The target is a DUF2508 family protein from an unclassified Acutalibacter, possibly a single domain of it.

Target sequence: MTDSQIYQNYQAAFDYRAMAREAAREREILQGRLRARKREGPKSPDKEQVWLQENRILYSMYLEQRANEIAFSRRAGWREKRGAI

Starting nanobody, numbered sequentially along the chain: QVQLVETGGGLVQAGGSLRLSCVASGGTSSIRSMGWFRQAPGKERDFVAGIILSSGSTYYQDSVKGRFTISRDNAKNTVYLQMNSLKPEDTAVYYCKASRFTSPLLESDGDVWGRGTLVTVSS

Here is the predicted structure of the unmutated complex.
């Protein structure tokens, strides 16, 4: 592997670590907001259906960030191993 | 900074269609998600649809699923809302929002909003 390829692999692994950290932060924000919404409940009985629907949407967003965190962490590890070789 | 301009609103009969556009300009590389919200007179502003710009993942309020489609053109820094099978209860001012976070439903300090575009659906 050339020096340029080693440098490019290191930069790619660094980028994936940053992406994983960003996804983790977004996951924590979504989780905290979901917990706060569950404690507060809907604003009124006539808004319960909208509140439930919004919670489902937020949970789907949370799951996406959790999946991204895992995927970017795996990619960062793979790139770092290749760059070390 | 980031500025958003919505277009495509107007008057349409029930069952009709409209396509809204939201063009982002300025420091758009910081935008992670975009979404559409709407506000009818005397009501709170409600989430309609959102998109995560990196993944293309889309999210919809239940009342618009199957009728509305959010899409993006990253080269033009534009998101669209195709609205089909419109109903009188869809009448509202539609706002575009851009966020540095990947949660288009959540409203955060630092989010950028457009001026809105009026959609009127007559019966």
């Amino acid at each position: 592997m050339t020096d340029s390829q080693i440098y490019q692999n290191y930069q790619a692994a660094f980028d994936y670590r940053a992406m994983a950290r960003e996804a983790a932060r977004e996951r924590e924000i979504l989780q905290g907001r979901l917990r706060a919404r569950k404690r507060e409940g809907p604003k009124s009985p006539d808004k319960e259906q909208v509140w439930l629907q919004e919670n489902r949407i937020l949970y789907s967003m949370y799951l996406e960030q959790r999946a991204n965190e895992i995927a970017f962490s795996r990619r960062a590890g793979w790139r770092e191993k290749r760059g070390a070789i | 900074q980031v500025q958003l301009v919505e277009t495509g609103g107007g008057l349409v009969q029930a069952g009709g269609s409209l396509r809204l556009s939201c063009v982002a300009s300025g420091g758009t590389s910081s935008i992670r998600s975009m979404g559409w919200f709407r506000q009818a007179p005397g009501k709170e502003r409600d989430f309609v649809a959102g998109i995560i710009l990196s993944s293309g993942s889309t999210y919809y309020q239940d009342s618009v699923k199957g009728r509305f489609t959010i899409s993006r053109d990253n080269a033009k820094n534009t998101v669209y809302l195709q609205m089909n099978s419109l109903k009188p209860e869809d009448t509202a001012v539609y706002y575009c929002k851009a966020s540095r976070f990947t949660s288009p439903l959540l409203e955060s300090d630092g989010d950028v909003w457009g001026r809105g575009t009026l959609v009127t659906v007559s019966s």

All structures and statements about binding here come from computation, not experiment.

## Candidate 1: positions 103, 106 and 107

The starting nanobody, our first template, receives S103→Y, L106→I and E107→Y in CDR3. S103 rests against target L30, L106 against target R33 and L58, and E107 only grazes R33.

Predicted affinity is far lower. The candidate has no reliable modelled pose, so its contacts cannot explain the drop.

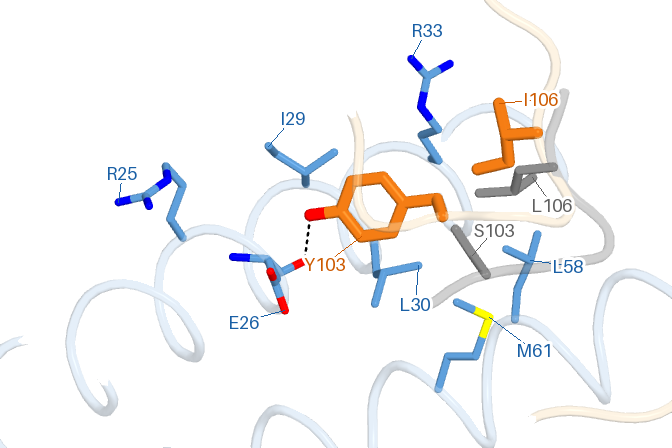
S103→Y and L106→I near target L30, R33 and L58, with old side chains in gray, new ones in orange and target residues in blue. Here and below, any dashes link polar atoms that lie close in one sampled model; the description keeps to bonds found in a majority of the models.

## Candidate 2: positions 101, 104 and 106

The CDR3 replacements are F101→Y, P104→D and L106→R. F101 lies against target E26 and I29, P104 against M61, and L106 against R33 and L58.

This candidate comes out far behind in the prediction, with its placement uncertain. Putting charges at two nonpolar contacts may be costly, especially an arginine beside the target's R33.

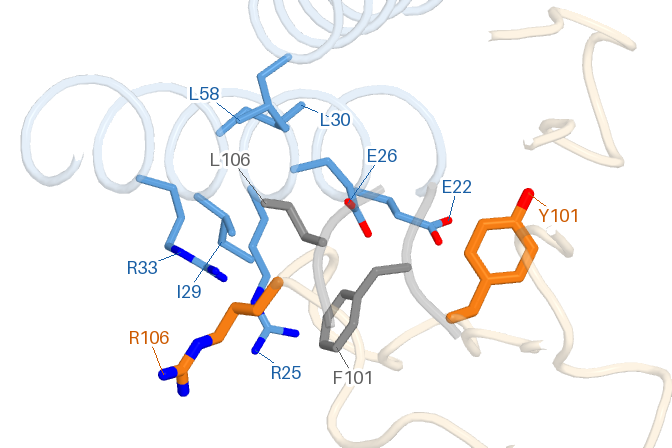
F101→Y and L106→R, overlaid on the template's pose, near target E26, I29, R33 and L58.

## Candidate 3: positions 59, 105 and 106

Y59→W in CDR2 joins L105→V and L106→I. Binder Y59 covers target I57, S60 and M61 and hydrogen-bonds to E64. L105 nestles among target E54, I57 and L58, while L106 meets R33 and L58.

The candidate scores below the template and lacks a dependable pose. All three residues stay hydrophobic, so shape may matter here, as may the missing tyrosine hydroxyl.

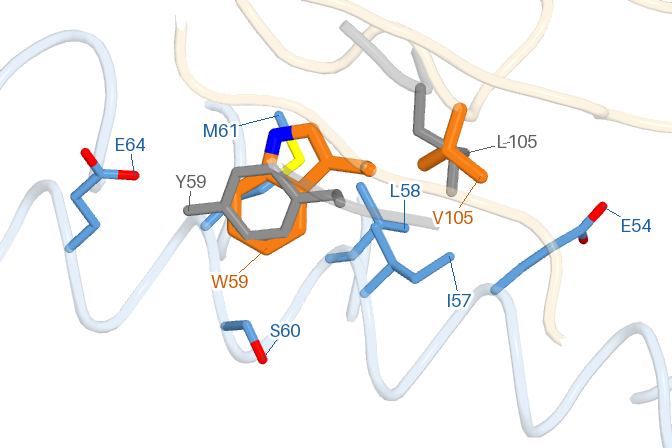
Y59→W and L105→V beside target E54, I57, L58, M61 and E64.

## Candidate 4: positions 101, 104 and 106

F101→Y, P104→L and L106→T alter the CDR3 residues that touch target E26 and I29, M61, and R33 and L58, respectively.

The combination is computed to be unfavorable, and no trustworthy pose emerges. Losing proline could loosen the loop, and threonine offers less nonpolar surface than leucine, but neither effect is isolated.

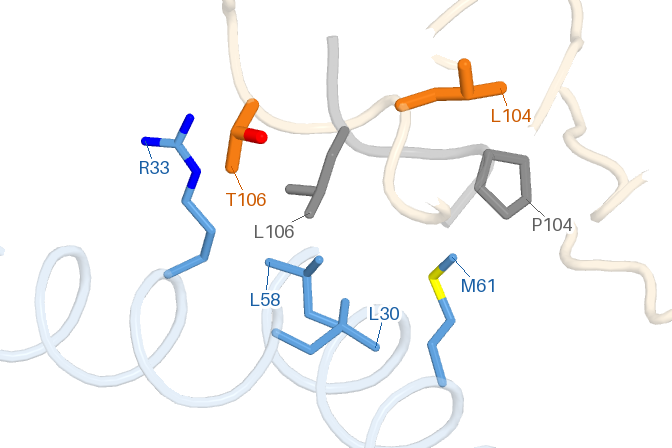
L106→T and P104→L near target L30, R33, L58 and M61.

## Candidate 5: positions 101, 104 and 106

The same positions take F101→S, P104→L and L106→M. These replace the ring against target E26 and I29, the proline against M61, and the leucine against R33 and L58.

The modelled interface deteriorates sharply, leaving the binder's position unresolved. Serine may be too short to reach the target helix, though the other replacements could matter as much.

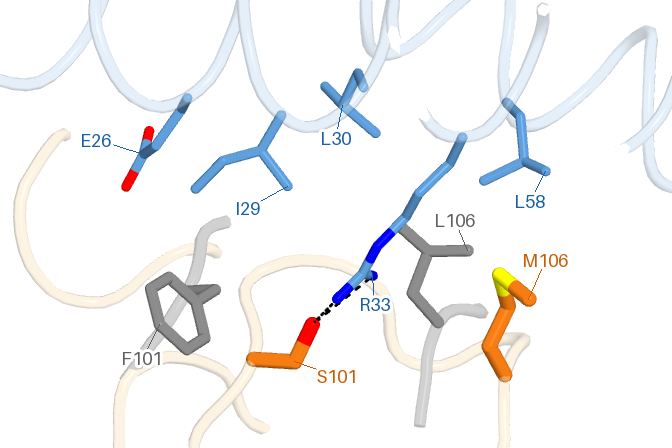
L106→M and F101→S near target E26, I29, R33 and L58.

## Candidate 6: positions 55, 57 and 106

S55→K and S57→N replace CDR2 serines that each hydrogen-bond to target E64. L106→Y changes the side chain against target R33 and L58.

The candidate scores far below the template. Lysine could in principle pair with E64, but without a credible pose there is no evidence that it does.

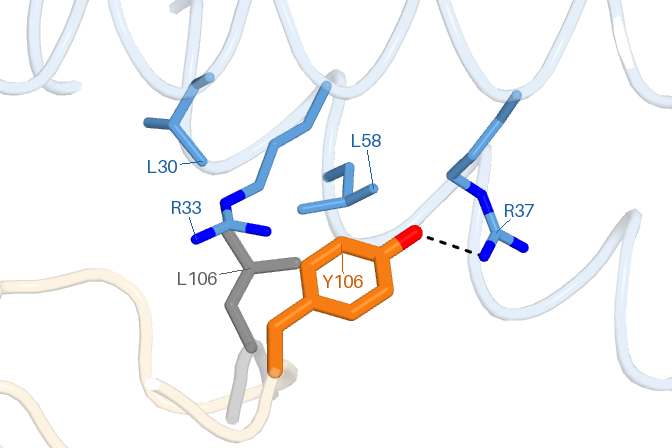
L106→Y among target L30, R33, R37 and L58.

## Candidate 7: positions 55, 101 and 105

Here the replacements are S55→N, F101→N and L105→F. S55 hydrogen-bonds to target E64, F101 contacts E26 and I29, and L105 contacts E54, I57 and L58.

Predicted affinity is much lower, and the pose is uncertain. One possibility is that a rigid ring fits poorly in the space that suits L105.

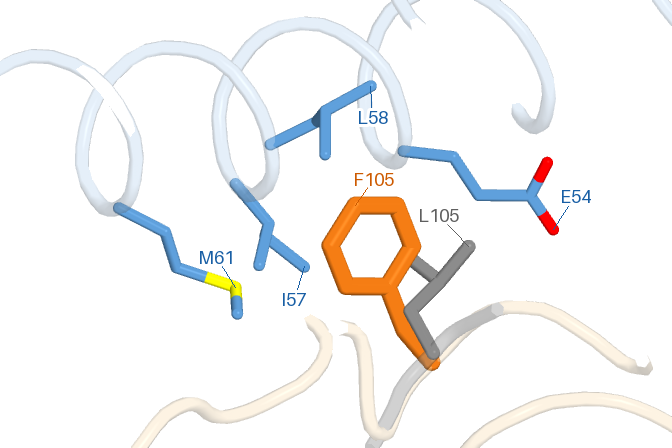
L105→F among target E54, I57, L58 and M61.

## Candidate 8: positions 52, 57 and 106

I52→V shortens a CDR2 residue that only brushes target E64. S57→D replaces a hydrogen-bond partner of E64, and L106→Q replaces the leucine against R33 and L58.

The set is computed to be strongly unfavorable, with no settled pose. Aspartate might repel E64, and glutamine is a polar neighbor for L58.

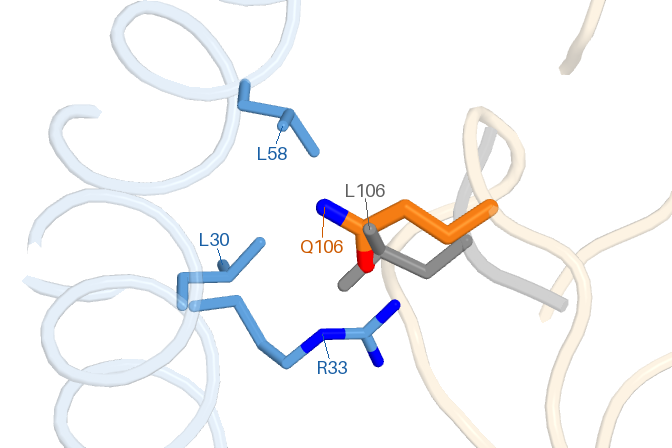
L106→Q, overlaid on the template's pose, near target L30, R33 and L58.

## Candidate 9: positions 57, 101 and 106

This candidate combines S57→N, F101→L and L106→Y. The original residues hydrogen-bond to target E64, lean on E26 and I29, and lean on R33 and L58, respectively.

It finishes far behind in the prediction, without a reliable pose. Candidate 6 shares S57→N and L106→Y, casting suspicion on that pair without separating them.

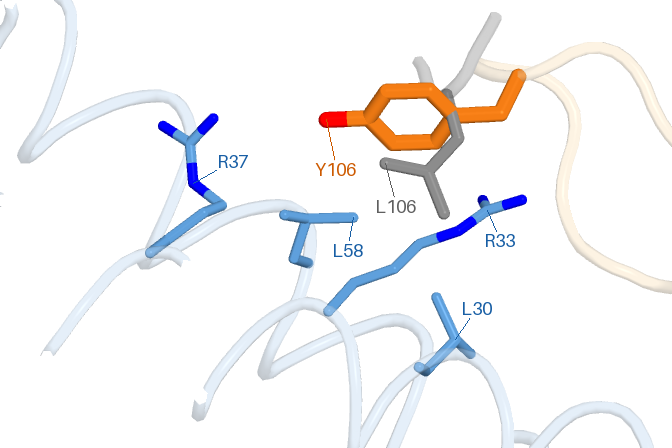
L106→Y with target L30, R33, R37 and L58 around it.

## Candidate 10: positions 57, 59 and 105

S57→N and Y59→Q change CDR2 hydrogen-bond partners of target E64, with binder Y59 also covering I57, S60 and M61. L105→Y changes the leucine against target E54, I57 and L58.

The modelled interface deteriorates greatly, and its geometry is unclear. Both residues touching target I57 change at once, which plausibly disrupts the packing there.

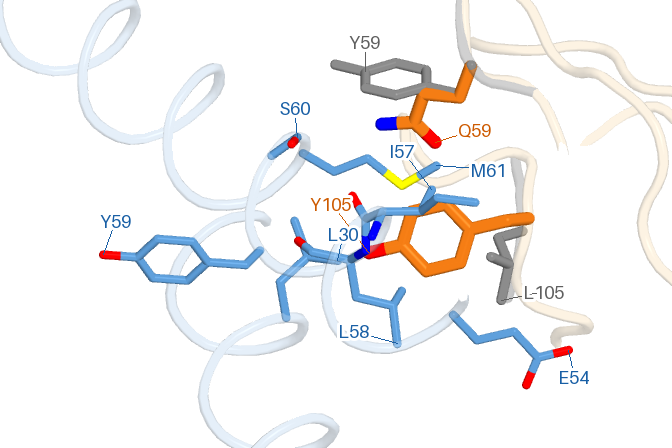
L105→Y and Y59→Q, overlaid on the template's pose, near target E54, I57, L58 and M61.

## Candidate 11: positions 52, 59 and 103

The replacements are I52→F, Y59→H and S103→G. I52 grazes target E64, binder Y59 bonds to E64 while lying across I57, S60 and M61, and S103 touches L30.

Predicted affinity falls a long way, and no dependable pose is found. Histidine may cover the helix less well than tyrosine, while glycine may make CDR3 too flexible.

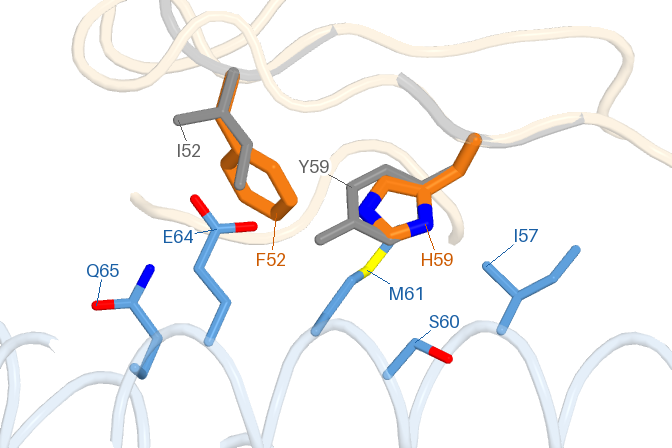
Y59→H and I52→F, overlaid on the template's pose, near target I57, M61 and E64.

## Candidate 12: positions 32, 55 and 101

R32→I replaces a CDR1 arginine that forms a salt bridge with target E22. S55→A removes a hydroxyl bonded to E64, and F101→Y modifies the ring against E26 and I29.

The candidate scores far below the template, with an unresolved pose. Neither isoleucine nor alanine can make the old polar interactions, a possible cost on this acidic surface.

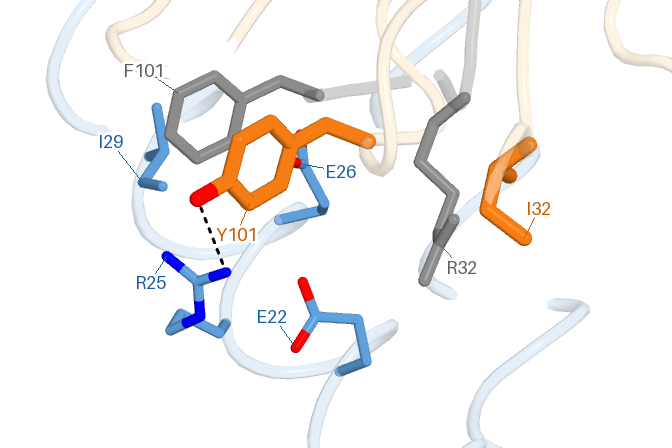
F101→Y and R32→I near target E22, R25, E26 and I29.

## Candidate 13: positions 32, 57 and 101

R32→K, S57→R and F101→R touch all three CDRs. In the template, R32 pairs with target E22, S57 hydrogen-bonds to E64, and F101 rests on E26 and I29.

This candidate comes out ahead in the prediction and becomes the template, carrying all three replacements forward. R101 still lies against target E26 and I29 and adds a salt bridge to E26, despite the like charge of nearby R25. R57 hydrogen-bonds to target S60, K32 has no stable partner, and S55 loses its bond to E64.

The new salt bridge is a plausible source of the gain, since arginine offers both a long chain for packing and a charged tip. No candidate tests it alone.

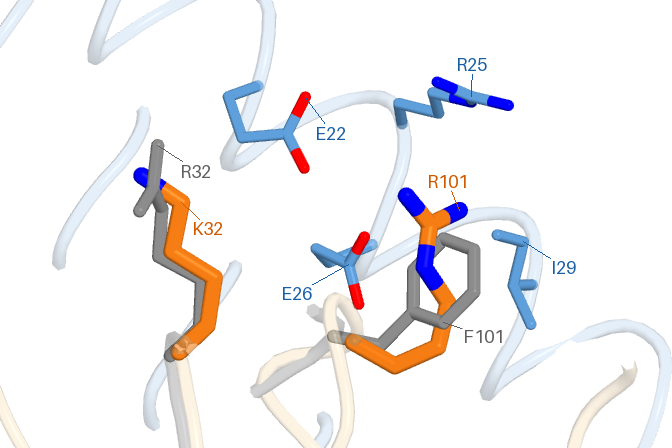
F101→R and R32→K near target E22, R25, E26 and I29.

## Candidate 14: positions 102, 105 and 106

The new template receives T102→R, L105→Y and L106→F. T102 sits against target E26, hydrogen-bonding to it through backbone and side chain, and also bonds to Q65. L105 touches target E54, I57 and L58, while L106 touches L30, R33 and L58.

Predicted affinity is far lower, and the pose is unreliable. Three larger side chains may overcrowd a closely fitted stretch of CDR3.

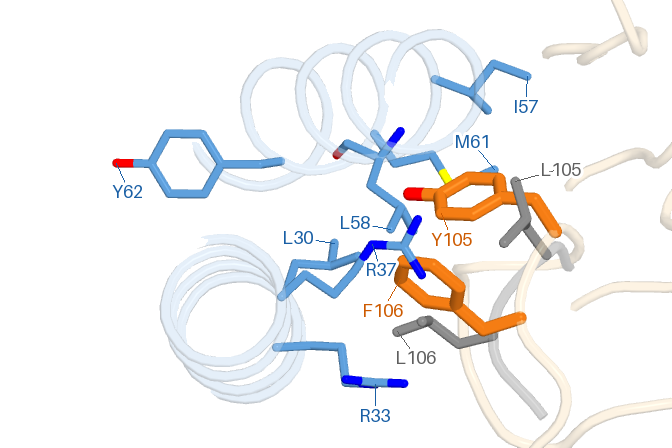
L105→Y and L106→F, overlaid on the template's pose, near target L30, R33, I57 and L58.

## Candidate 15: positions 100, 103 and 106

This CDR3 set is R100→Q, S103→F and L106→T. R100 has no lasting target contact, S103 only skims target E26, L30, L58 and M61, and L106 packs against L30, R33 and L58.

The result is computed to be strongly unfavorable, with no convincing pose. L106→T, also in candidate 4, may give up useful packing, but the blame cannot be assigned.

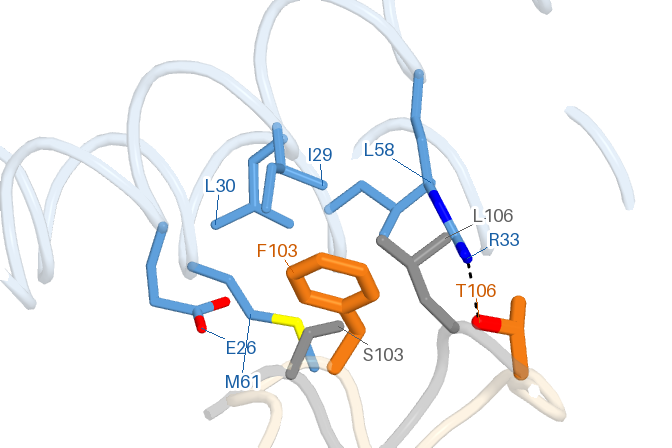
S103→F and L106→T near target I29, L30, R33 and L58.

## Candidate 16: positions 101, 102 and 106

The replacements are R101→Y, T102→V and L106→E. R101 pairs with target E26 and touches I29, T102 hydrogen-bonds to E26 and Q65, and L106 contacts L30, R33 and L58.

The candidate scores below the template. Y101 touches I29 but loses the salt bridge. V102 keeps the backbone bond and packs against E26 and Q65, but has no hydroxyl for side-chain bonds. E106 stays against R33 and L58, leaves L30, and forms salt bridges with R33 and R37.

Elsewhere, binder K32 pairs with target E26, Y60 makes a backbone bond to Q53, and S108 bonds to R33. These additions apparently do not repay the losses, perhaps because exposed charge pairs contribute less than well-enclosed contacts.

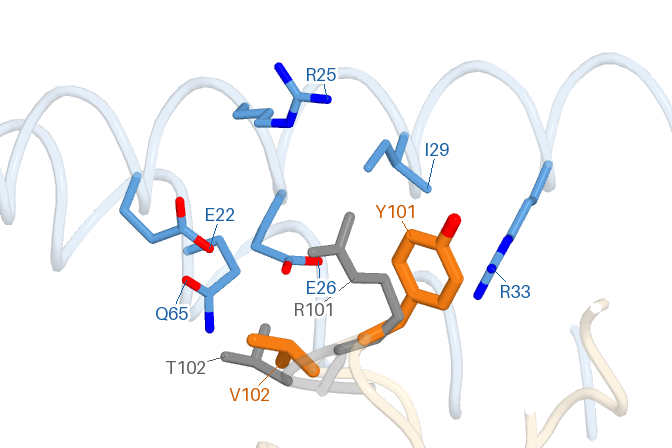
R101→Y and T102→V near target R25, E26, I29 and Q65.

## Candidate 17: positions 59, 101 and 102

Y59→K replaces the binder's ring against target I57 and M61. R101→Q replaces the arginine that pairs with E26 and touches I29, and T102→H the threonine bonded to E26 and Q65.

The modelled interface deteriorates severely, and the placement is uncertain. Disturbing both partners of E26 along with the CDR2 packing probably removes too much support.

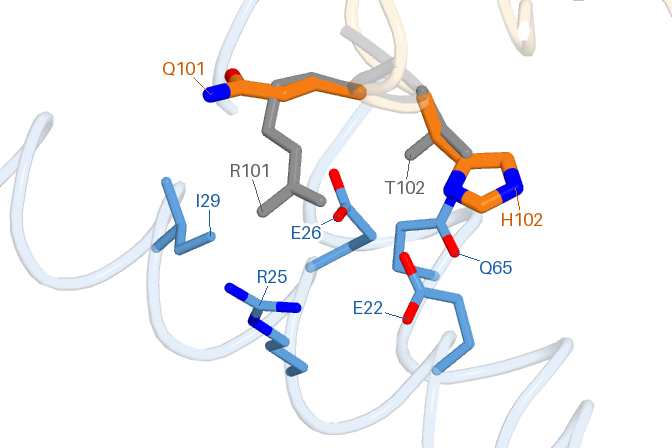
R101→Q and T102→H, overlaid on the template's pose, near target E26, I29 and Q65.

## Candidate 18: positions 54, 103 and 107

S54→W in CDR2 accompanies S103→F and E107→I in CDR3. Neither S54 nor E107 has a stable target contact, and S103 only skims target E26, L30, L58 and M61.

Predicted affinity is far higher, and all three replacements are kept. W54 packs against target Y10 and F72, and F103 against I29 and L30. The backbone of I107 hydrogen-bonds to target R33, as does neighboring S108. R101 gives up its packing on E26 and I29 but keeps its salt bridge.

The gain likely reflects nonpolar surface newly covered from underused positions, though individual contributions are unknown. S103→F also appears in candidate 15, so its company evidently matters; here R100 and L106 stay intact.

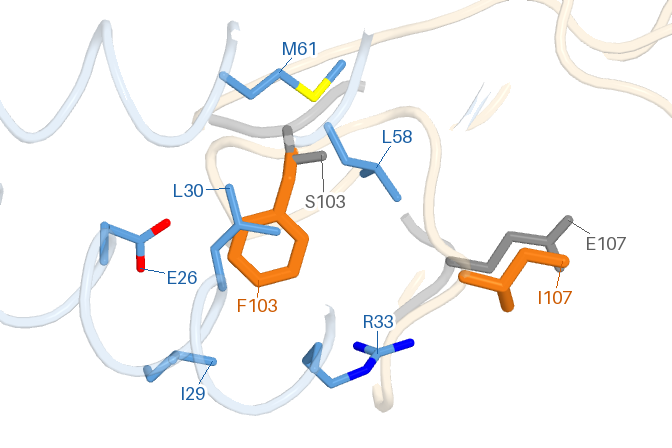
S103→F and E107→I near target I29, L30, R33 and L58.

## What the target wants

Candidate 18 is the best design overall, with a confidently modelled interface and predicted affinity far above the start. It carries R32→K, S54→W, S57→R, F101→R, S103→F and E107→I.

Final sequence: QVQLVETGGGLVQAGGSLRLSCVASGGTSSIKSMGWFRQAPGKERDFVAGIILWSGRTYYQDSVKGRFTISRDNAKNTVYLQMNSLKPEDTAVYYCKASRRTFPLLISDGDVWGRGTLVTVSS

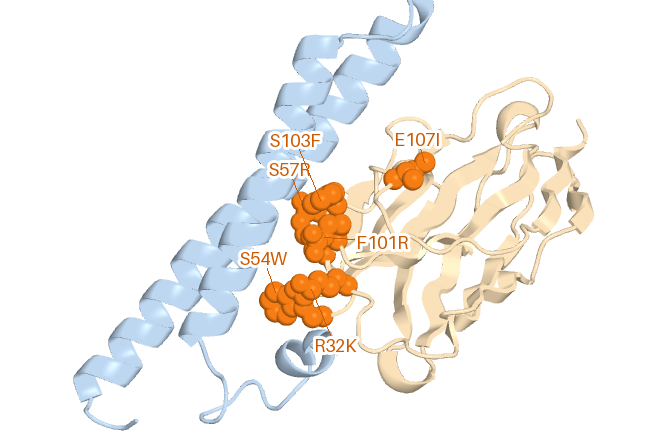
The whole final complex, with the target in pale blue, the binder in pale orange and side chains that differ from the start as orange spheres.

The predictions favor a nonpolar CDR3 core against the target's helices: F103 on I29 and L30, P104 on M61, L105 on E54, I57, L58 and M61, and L106 on R33 and L58. In CDR2 they favor aromatic rings, with Y59 across target I57, S60 and M61 and W54 reaching Y10 and F72.

Around that core, they favor complementary charges. In the final model, binder K32 pairs with target E22, R57 with E64, R101 with E26, and framework D62 with R56. The small hydroxyl-bearing T102 bonds to target E26 and Q65, while S108 and the backbone of I107 bond to R33.

The predictions argue against replacing binder Y59, T102, P104, L105 or L106. Every candidate that does so falls behind, even with similar side chains, although always alongside other replacements. They favor preserving these close fits, offering positive charge to the target's glutamates, and adding hydrophobic bulk where the binder makes little contact and a nonpolar patch lies within reach.